The binder covered a largely helical surface on a HEAT repeat domain-containing protein from Gammaproteobacteria. This surface comprised the amino-terminal helix, a neighboring helix with both hydrophobic and charged side chains, and the loop that followed. The 90-residue minibinder met it mainly through helices 2 and 4. All structures and outcomes came from computation, and no affinity was measured.

Target sequence: MLNNIINKLPDGRAENELAHYLRKLPEHESSALMEILLKHNSDVVRESSLRLIPRVIRDRSVLIKFLDMGLEKKNASGAKPWIKATVSGLGYKKLLQHIKKVAETNPDWILHAWYQLVPLVIKEAPEKIQYLQEIEKIIDAHLCNELKGSWLRTKEAVPI

Starting binder sequence: MKKETFIELFESAGLELYIDIALSQYDYAVKKAQATEEEKEKYYDFFGDLLRKAKKEAKTKLQAAIEFFDMLNDSDKELEEQFQKWLEEQ

Predicted starting complex, target first:
Amino acid sequence: MLNNIINKLPDGRAENELAHYLRKLPEHESSALMEILLKHNSDVVRESSLRLIPRVIRDRSVLIKFLDMGLEKKNASGAKPWIKATVSGLGYKKLLQHIKKVAETNPDWILHAWYQLVPLVIKEAPEKIQYLQEIEKIIDAHLCNELKGSWLRTKEAVPI
Amino acid sequence: MKKETFIELFESAGLELYIDIALSQYDYAVKKAQATEEEKEKYYDFFGDLLRKAKKEAKTKLQAAIEFFDMLNDSDKELEEQFQKWLEEQ
């Protein structure tokens, strides 16, 4: 039973068993279960589920959905696990193209992710820095007045 | 209600895929609350009411499941607080 596997998390064998269970399902079912696991009441279950995304989810539209779930939290200290979980299947180009679109409609989501996004791109995909420059200009253009002070401090803390 | 009745609610709604995750959240909730045996049955009633609310507005089985789990995971309130408030309303 899946409940017994979940109760043993974050044990590495239990994470492997959960990954194998989810991979045997049709993609729409494994995606649905993963979405619900990412919303589990237990921090331990949610964190294990984030680690499993690269092993279980291949569909780019699902990965984008999960990235948005993380960005929407507007949690500056919590963005990195969601970015890392989804970039494995998306690649930095697709991930940054999507973030650019999100910045047009929800610049506050990206403002909060900026602290963790920029160092990841510099370290893991430095050739993609121009995407960050484009995203920065979009946030400059679309961010509401109330958040401009926070954005200036964020840009100073994580220059590109 | 009893565990078996709770499982039957999910089965009758066509939500068999999600039963084990719902039971995992139940187990976590009653353990964290150190629930008495009487409270454990009330927790099933509480989860059952959340499922009924989720089904009322949902157009699909997946939407119903997502809404049910969203109600369990209010970002600013622990589930135990939600349960105690629900009890007062019964």
């Amino acid at each position: 039973m899946l409940n017994n596997i979940i109760n043993k998390l974050p044990d590495g064998r239990a994470e492997n068993e959960l990954a194998h269970y989810l991979r045997k399902l049709p993609e729409h079912e494994s995606s649905a279960l993963m979405e619900i696991l990412l919303k589990h009441n237990s921090d331990v279950v949610r964190e294990s589920s984030l680690r499993l995304i690269p092993r279980v989810i291949r569909d780019r539209s699902v990965l984008i959905k999960f990235l948005d779930m993380g960005l929407e939290k507007k949690n500056a200290s919590g963005a990195k696990p969601w970015i890392k979980a989804t970039v494995s299947g998306l690649g930095y180009k697709k991930l940054l193209q999507h973030i650019k679109k999100v910045a047009e409609t929800n610049p506050d989501w990206i403002l909060h992710a900026w602290y963790q996004l920029v160092p990841l791109v510099i370290k893991e995909a430095p050739e993609k820095i121009q995407y960050l420059q484009e995203i920065e200009k979009i946030i400059d253009a679309h961010l509401c007045n109330e958040l401009k002070g926070s954005w200036l401090r964020t840009k100073e803390a994580v220059p590109i | 209600m009893k565990k078996e009745t709770f499982i039957e609610l999910f089965e009758s709604a066509g939500l068999e895929l999600y039963i084990d995750i719902a039971l995992s959240q139940y187990d976590y909730a009653v353990k964290k609350a150190q629930a008495t045996e009487e409270e454990k049955e009330k927790y099933y009633d509480f989860f059952g009411d959340l499922l009924r609310k989720a089904k009322k507005e949902a157009k699909t089985k997946l939407q119903a499941a997502i809404e049910f789990f969203d109600m369990l995971n209010d970002s600013d309130k622990e589930l135990e607080e939600q349960f105690q408030k629900w009890l007062e309303e019964q």

## Trial 1: positions 21, 24, 27 and 79

The binder received I21M, S24N, D27N and L79F. I21 had packed against target L33, I36 and L37. S24 had touched target I6 and hydrogen-bonded to H40, D27 had hydrogen-bonded to target N3, and L79 had grazed target N41. With these edits, the binder was expected to bind far less tightly than the starting design. No reliable pose emerged. Larger side chains at 21 and 24 may have crowded the interface, although no edit was isolated.

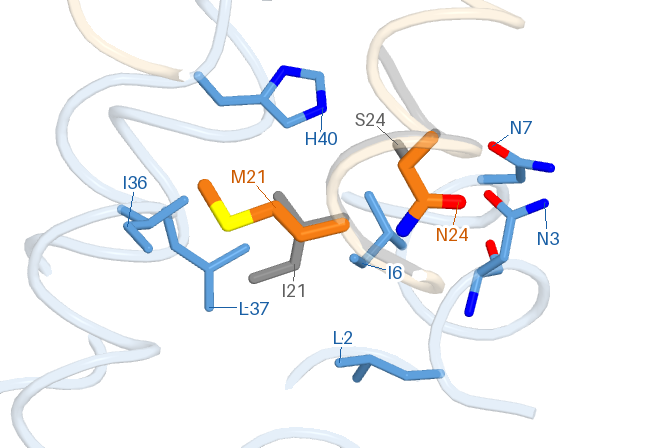
I21M and S24N, laid onto the earlier pose, near target I6, I36, L37 and H40, with old side chains gray, new ones orange and target residues blue. Here and below, any dashes link polar atoms that lie close in one sampled model; a bond that most other predictions lack is treated as absent in the text.

## Trial 2: positions 28 and 69

Y28E and F69I replaced binder aromatics that had rested on the target, Y28 on N41 and S42, and F69 on I36. The pair was evaluated for binding, and the computed call was unfavorable. The binder could not be placed with confidence, perhaps because one or both rings had supplied important packing surface.

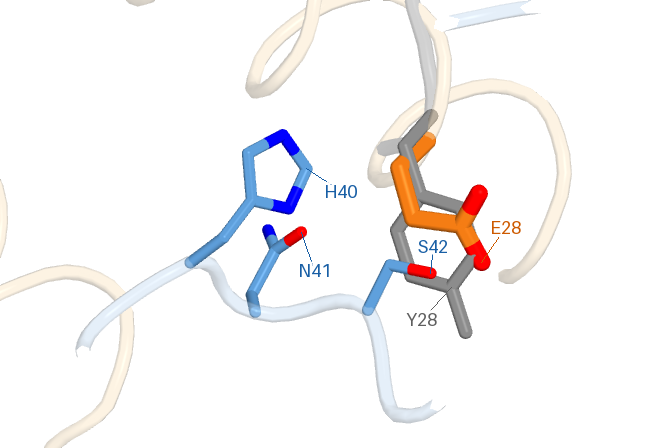
Y28E beside target H40, N41 and S42.

## Trial 3: position 17

L17D changed a helix 2 leucine that had packed against target E29 and L33. It was predicted to be unfavorable for binding. The pose became uncertain. Aspartate probably suited neither neighbor, offering little to the hydrophobic L33 and repelling the acidic E29.

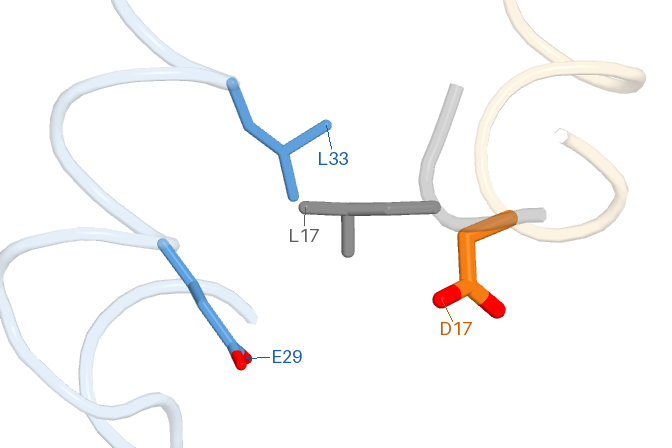
L17D beside target E29 and L33.

## Trial 4: position 66

I66K altered a helix 4 isoleucine that had lain against target E35. Predicted affinity increased greatly over the starting design, and the edit was carried forward. K66 formed a salt bridge with E35, and binder D27 gained a hydrogen bond to target N7. Pairing the acid with a positive charge evidently outweighed any repulsion from nearby target K65.

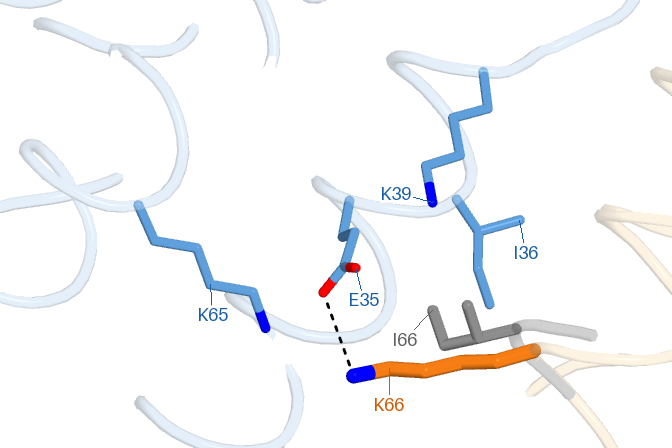
I66K with target E35, I36, K39 and K65.

## Trial 5: positions 17, 18, 21 and 28

L17P, Y18H, I21V and Y28F all fell in binder helix 2. L17, Y18 and I21 had together covered target E29, L33, I36 and L37, while Y28 had lain on target N41 and S42. With this set, the binder was expected to bind much less tightly than the best design so far. No dependable pose was found. Proline, which disrupts helices, was a plausible cause, but the effects could not be separated.

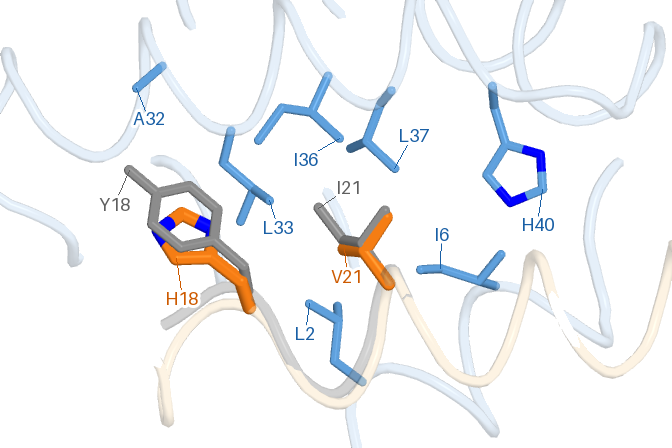
I21V and Y18H near target L33, I36 and L37.

## Trial 6: positions 17, 21, 23 and 24

This trial combined L17M, I21S, L23N and S24Y. L17 and I21 had covered the hydrophobic patch around target L33, L23 had touched target N3, and S24 had contacted target N3, I6 and H40. The computed call on binding was strongly unfavorable. The binder's placement was unresolved. Serine at 21 may have sacrificed hydrophobic packing, and tyrosine may have been too large for position 24.

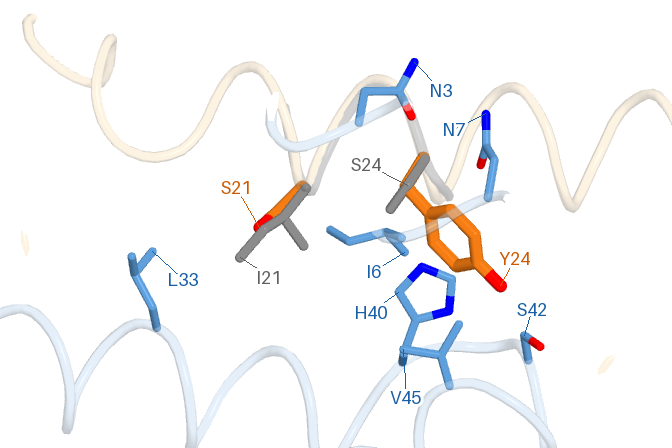
S24Y and I21S, laid onto the earlier pose, near target N3, I6, L33 and H40.

## Trial 7: position 21

I21H alone replaced the binder isoleucine seated on target L33, I36 and L37. It was predicted to be highly unfavorable for binding. No credible pose remained. A rigid, polar ring probably fitted poorly among these aliphatic side chains.

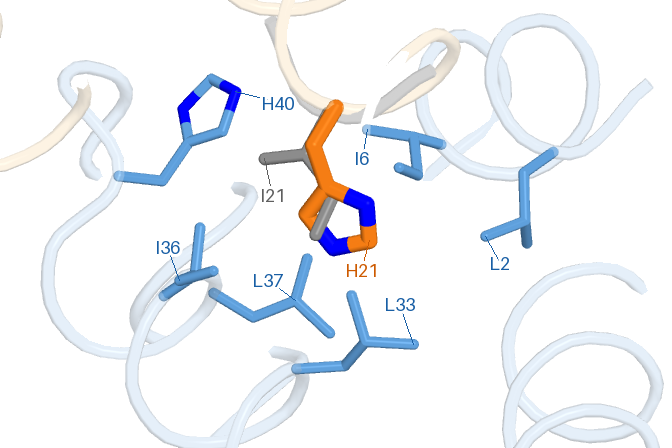
I21H among target L33, I36, L37 and H40.

## Trial 8: positions 3 and 21

K3R changed a helix 1 lysine without steady target contact, and I21V shortened the side chain on target L33, I36 and L37. Predicted affinity increased relative to the best design so far, and both edits were kept. R3 brushed target N3, while V21 retained packing only on L37. Valine preserved the branched, hydrophobic character, which suggested that other edits drove the loss in trial 5. The contacts did not clearly explain the gain or assign it to either edit.

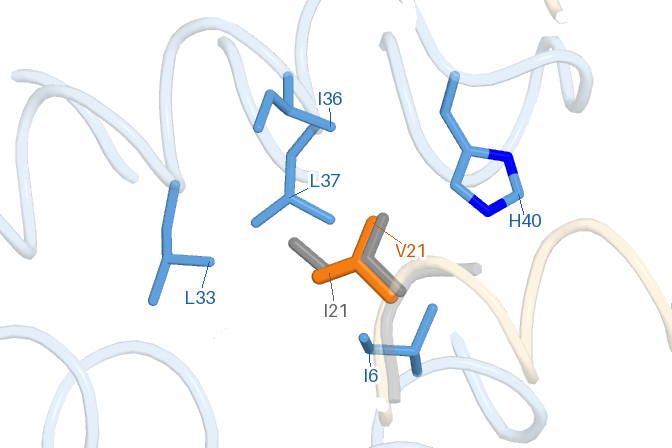
I21V near target L33, I36 and L37.

## Trial 9: positions 7 and 27

I7E and D27E were made together. Binder I7 had made no steady target contact, whereas D27 had hydrogen-bonded to target N3 and N7. With this pair, the binder was expected to bind less tightly. E27 kept those bonds and E7 stayed off the interface, but binder L23 lost its packing on target N3. Charge at position 7 may have disturbed the binder's own fold, though this was not tested separately.

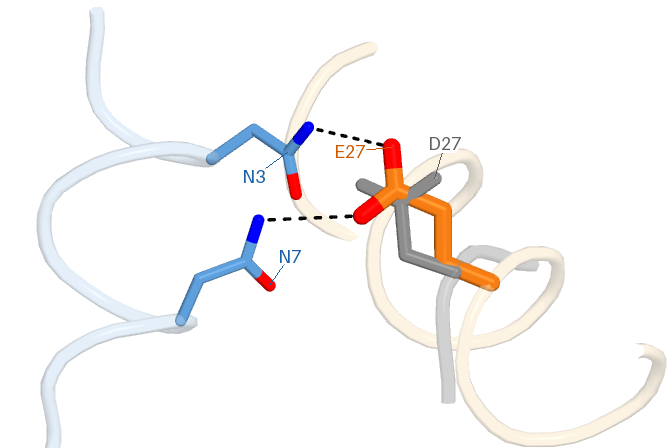
D27E with target N3 and N7.

## Trial 10: positions 20 and 79

The edits were D20E and L79D. Binder D20 had packed on target L2 and N3 and hydrogen-bonded to the L2 backbone, and L79 had skimmed target N41. The computed call on binding was neutral, and neither edit was kept. E20 bonded to the N3 backbone instead, and D79 packed on N41. Binder L23, Q25 and D27 lost contacts with target N3, N41 and N7, respectively, so gains and losses may have cancelled.

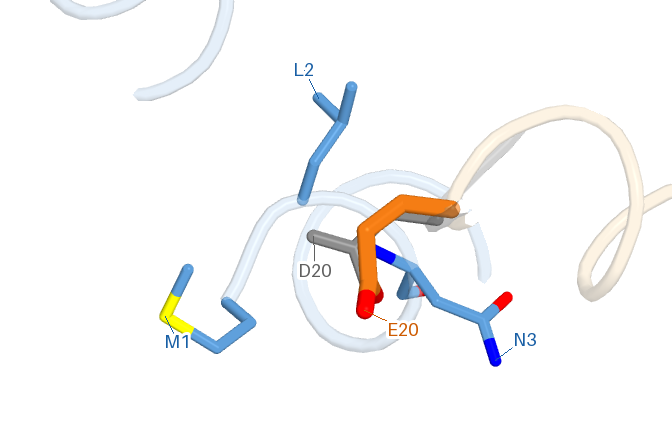
D20E with target M1, L2 and N3.

## Trial 11: position 69

F69Y added a hydroxyl to the binder ring resting on target I36. It was predicted to be unfavorable for binding. Y69 still packed on I36, and binder V21 gained contact with that residue, so the contacts offered no clear explanation. The hydroxyl may have been costly to bury without a partner.

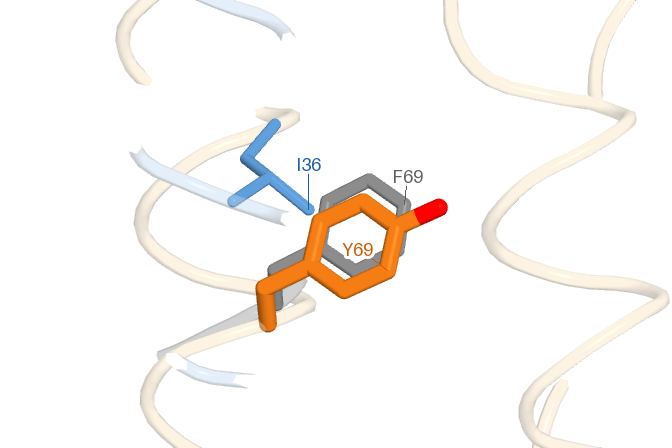
F69Y against target I36.

## Trial 12: positions 27, 62, 73 and 77

The binder received D27E, L62I, N73A and K77M. D27 had hydrogen-bonded to target N3 and N7, and L62 had grazed target A32. N73 had packed on target K39 and bonded to its backbone, while K77, in a loop, had no steady contact. Predicted affinity increased over the best design so far, and all four edits were carried forward.

E27 kept its bonds, I62 lightly touched target H28 and A32, and A73 lightly touched target K39 and N41. M77 stayed off the interface. Binder K66 gained packing on target A32 and E35, and Q25 changed its hydrogen bonding to target N41, while L23 and S24 lost contacts with target N3. The smaller residue at 73 may have let helix 4 settle closer, but no edit could be credited alone. D27E had also appeared in the weaker design of trial 9.

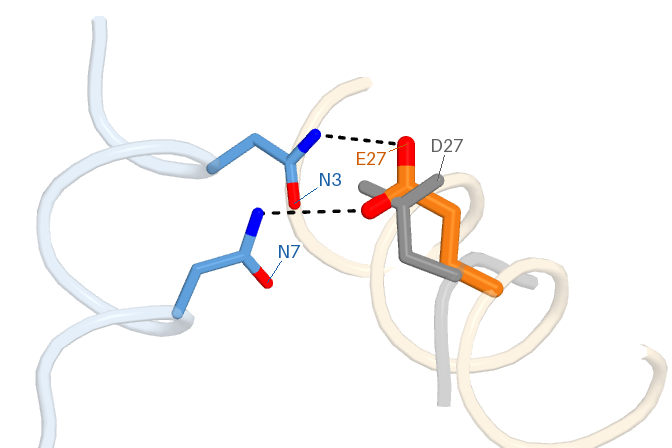
D27E with target N3 and N7.

## Trial 13: positions 23, 28, 66 and 79

This trial combined L23Q, Y28L, K66Y and L79Y. Binder L23 and L79 had grazed target N3 and N41, respectively. Y28 had packed on target N41 and S42, and K66 had touched target A32 and formed the E35 salt bridge. With these edits, the binder was expected to bind far less tightly. Q23 and L28 kept similar contacts, Y79 packed on N41, and binder Q25 lost a hydrogen bond to N41. Y66 packed on target A32, E35 and I36 and hydrogen-bonded to E35. Loss of the charge pair probably contributed, consistent with trial 4.

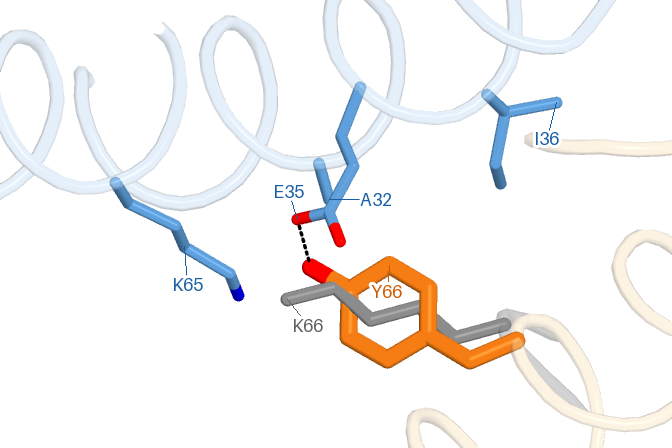
K66Y with target A32, E35, I36 and K65.

## Trial 14: position 78

E78S changed a binder loop residue with no steady target contact. The computed call on binding was neutral, and the edit was dropped. S78 also stayed clear of the target, which likely explained the result.

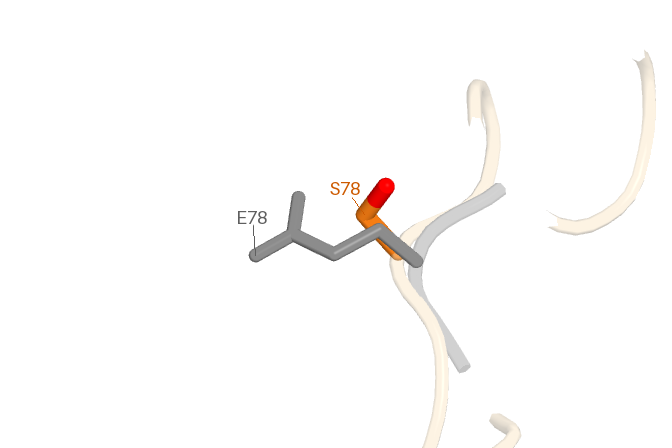
E78S, with no target residue close enough to draw.

## Trial 15: positions 5 and 63

T5E and Q63E altered residues in binder helices 1 and 4, neither in steady contact with the target. The pair was predicted to be neutral for binding and was not kept. Neither glutamate engaged the target, so the added charge was probably too remote to matter.

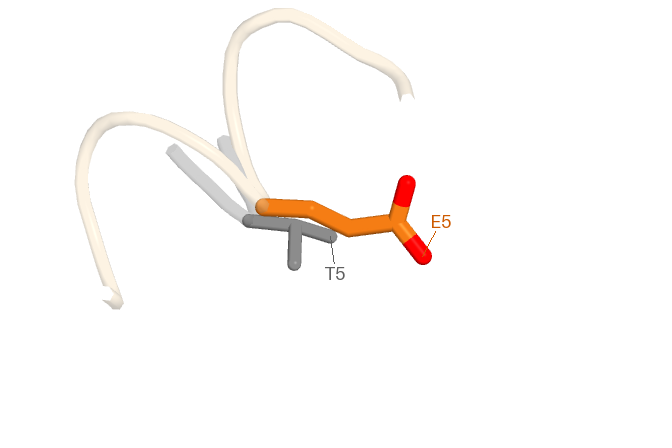
T5E, with no target residue close enough to draw.

## The resulting design

The best design overall came from trial 12 and carried K3R, I21V, D27E, L62I, I66K, N73A and K77M. Its interface was modelled with confidence, and it was predicted to bind far more tightly than the starting design.

Final binder sequence: MKRETFIELFESAGLELYIDVALSQYEYAVKKAQATEEEKEKYYDFFGDLLRKAKKEAKTKIQAAKEFFDMLADSDMELEEQFQKWLEEQ

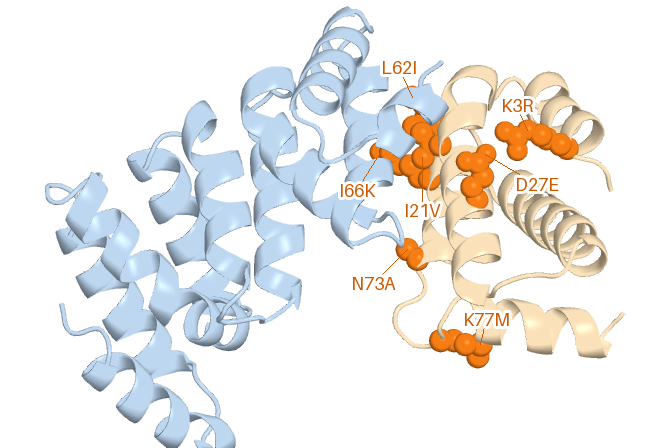
The final complex, with the target pale blue, the binder pale orange and side chains differing from the start as orange spheres.

The predictions favored hydrophobic cover for target L33, I36 and L37, supplied by binder L17, Y18, F69 and a compact, branched residue at 21. They also favored lysine at 66 opposite target E35, the clearest gain from a single edit. Around this core, the best design kept acids at 20 and 27 facing the target's first helix, a small S24 bonded to target H40, Q25 and Y28 on the target's N41 loop, and D70 paired with target K39, although these were never tested singly.

The predictions argued against aspartate at binder position 17, histidine at 21 and tyrosine at 69. With less certainty, because edits came together, they also disfavored proline in helix 2, larger side chains at 24, and loss of the ring at 28 or the positive charge at 66.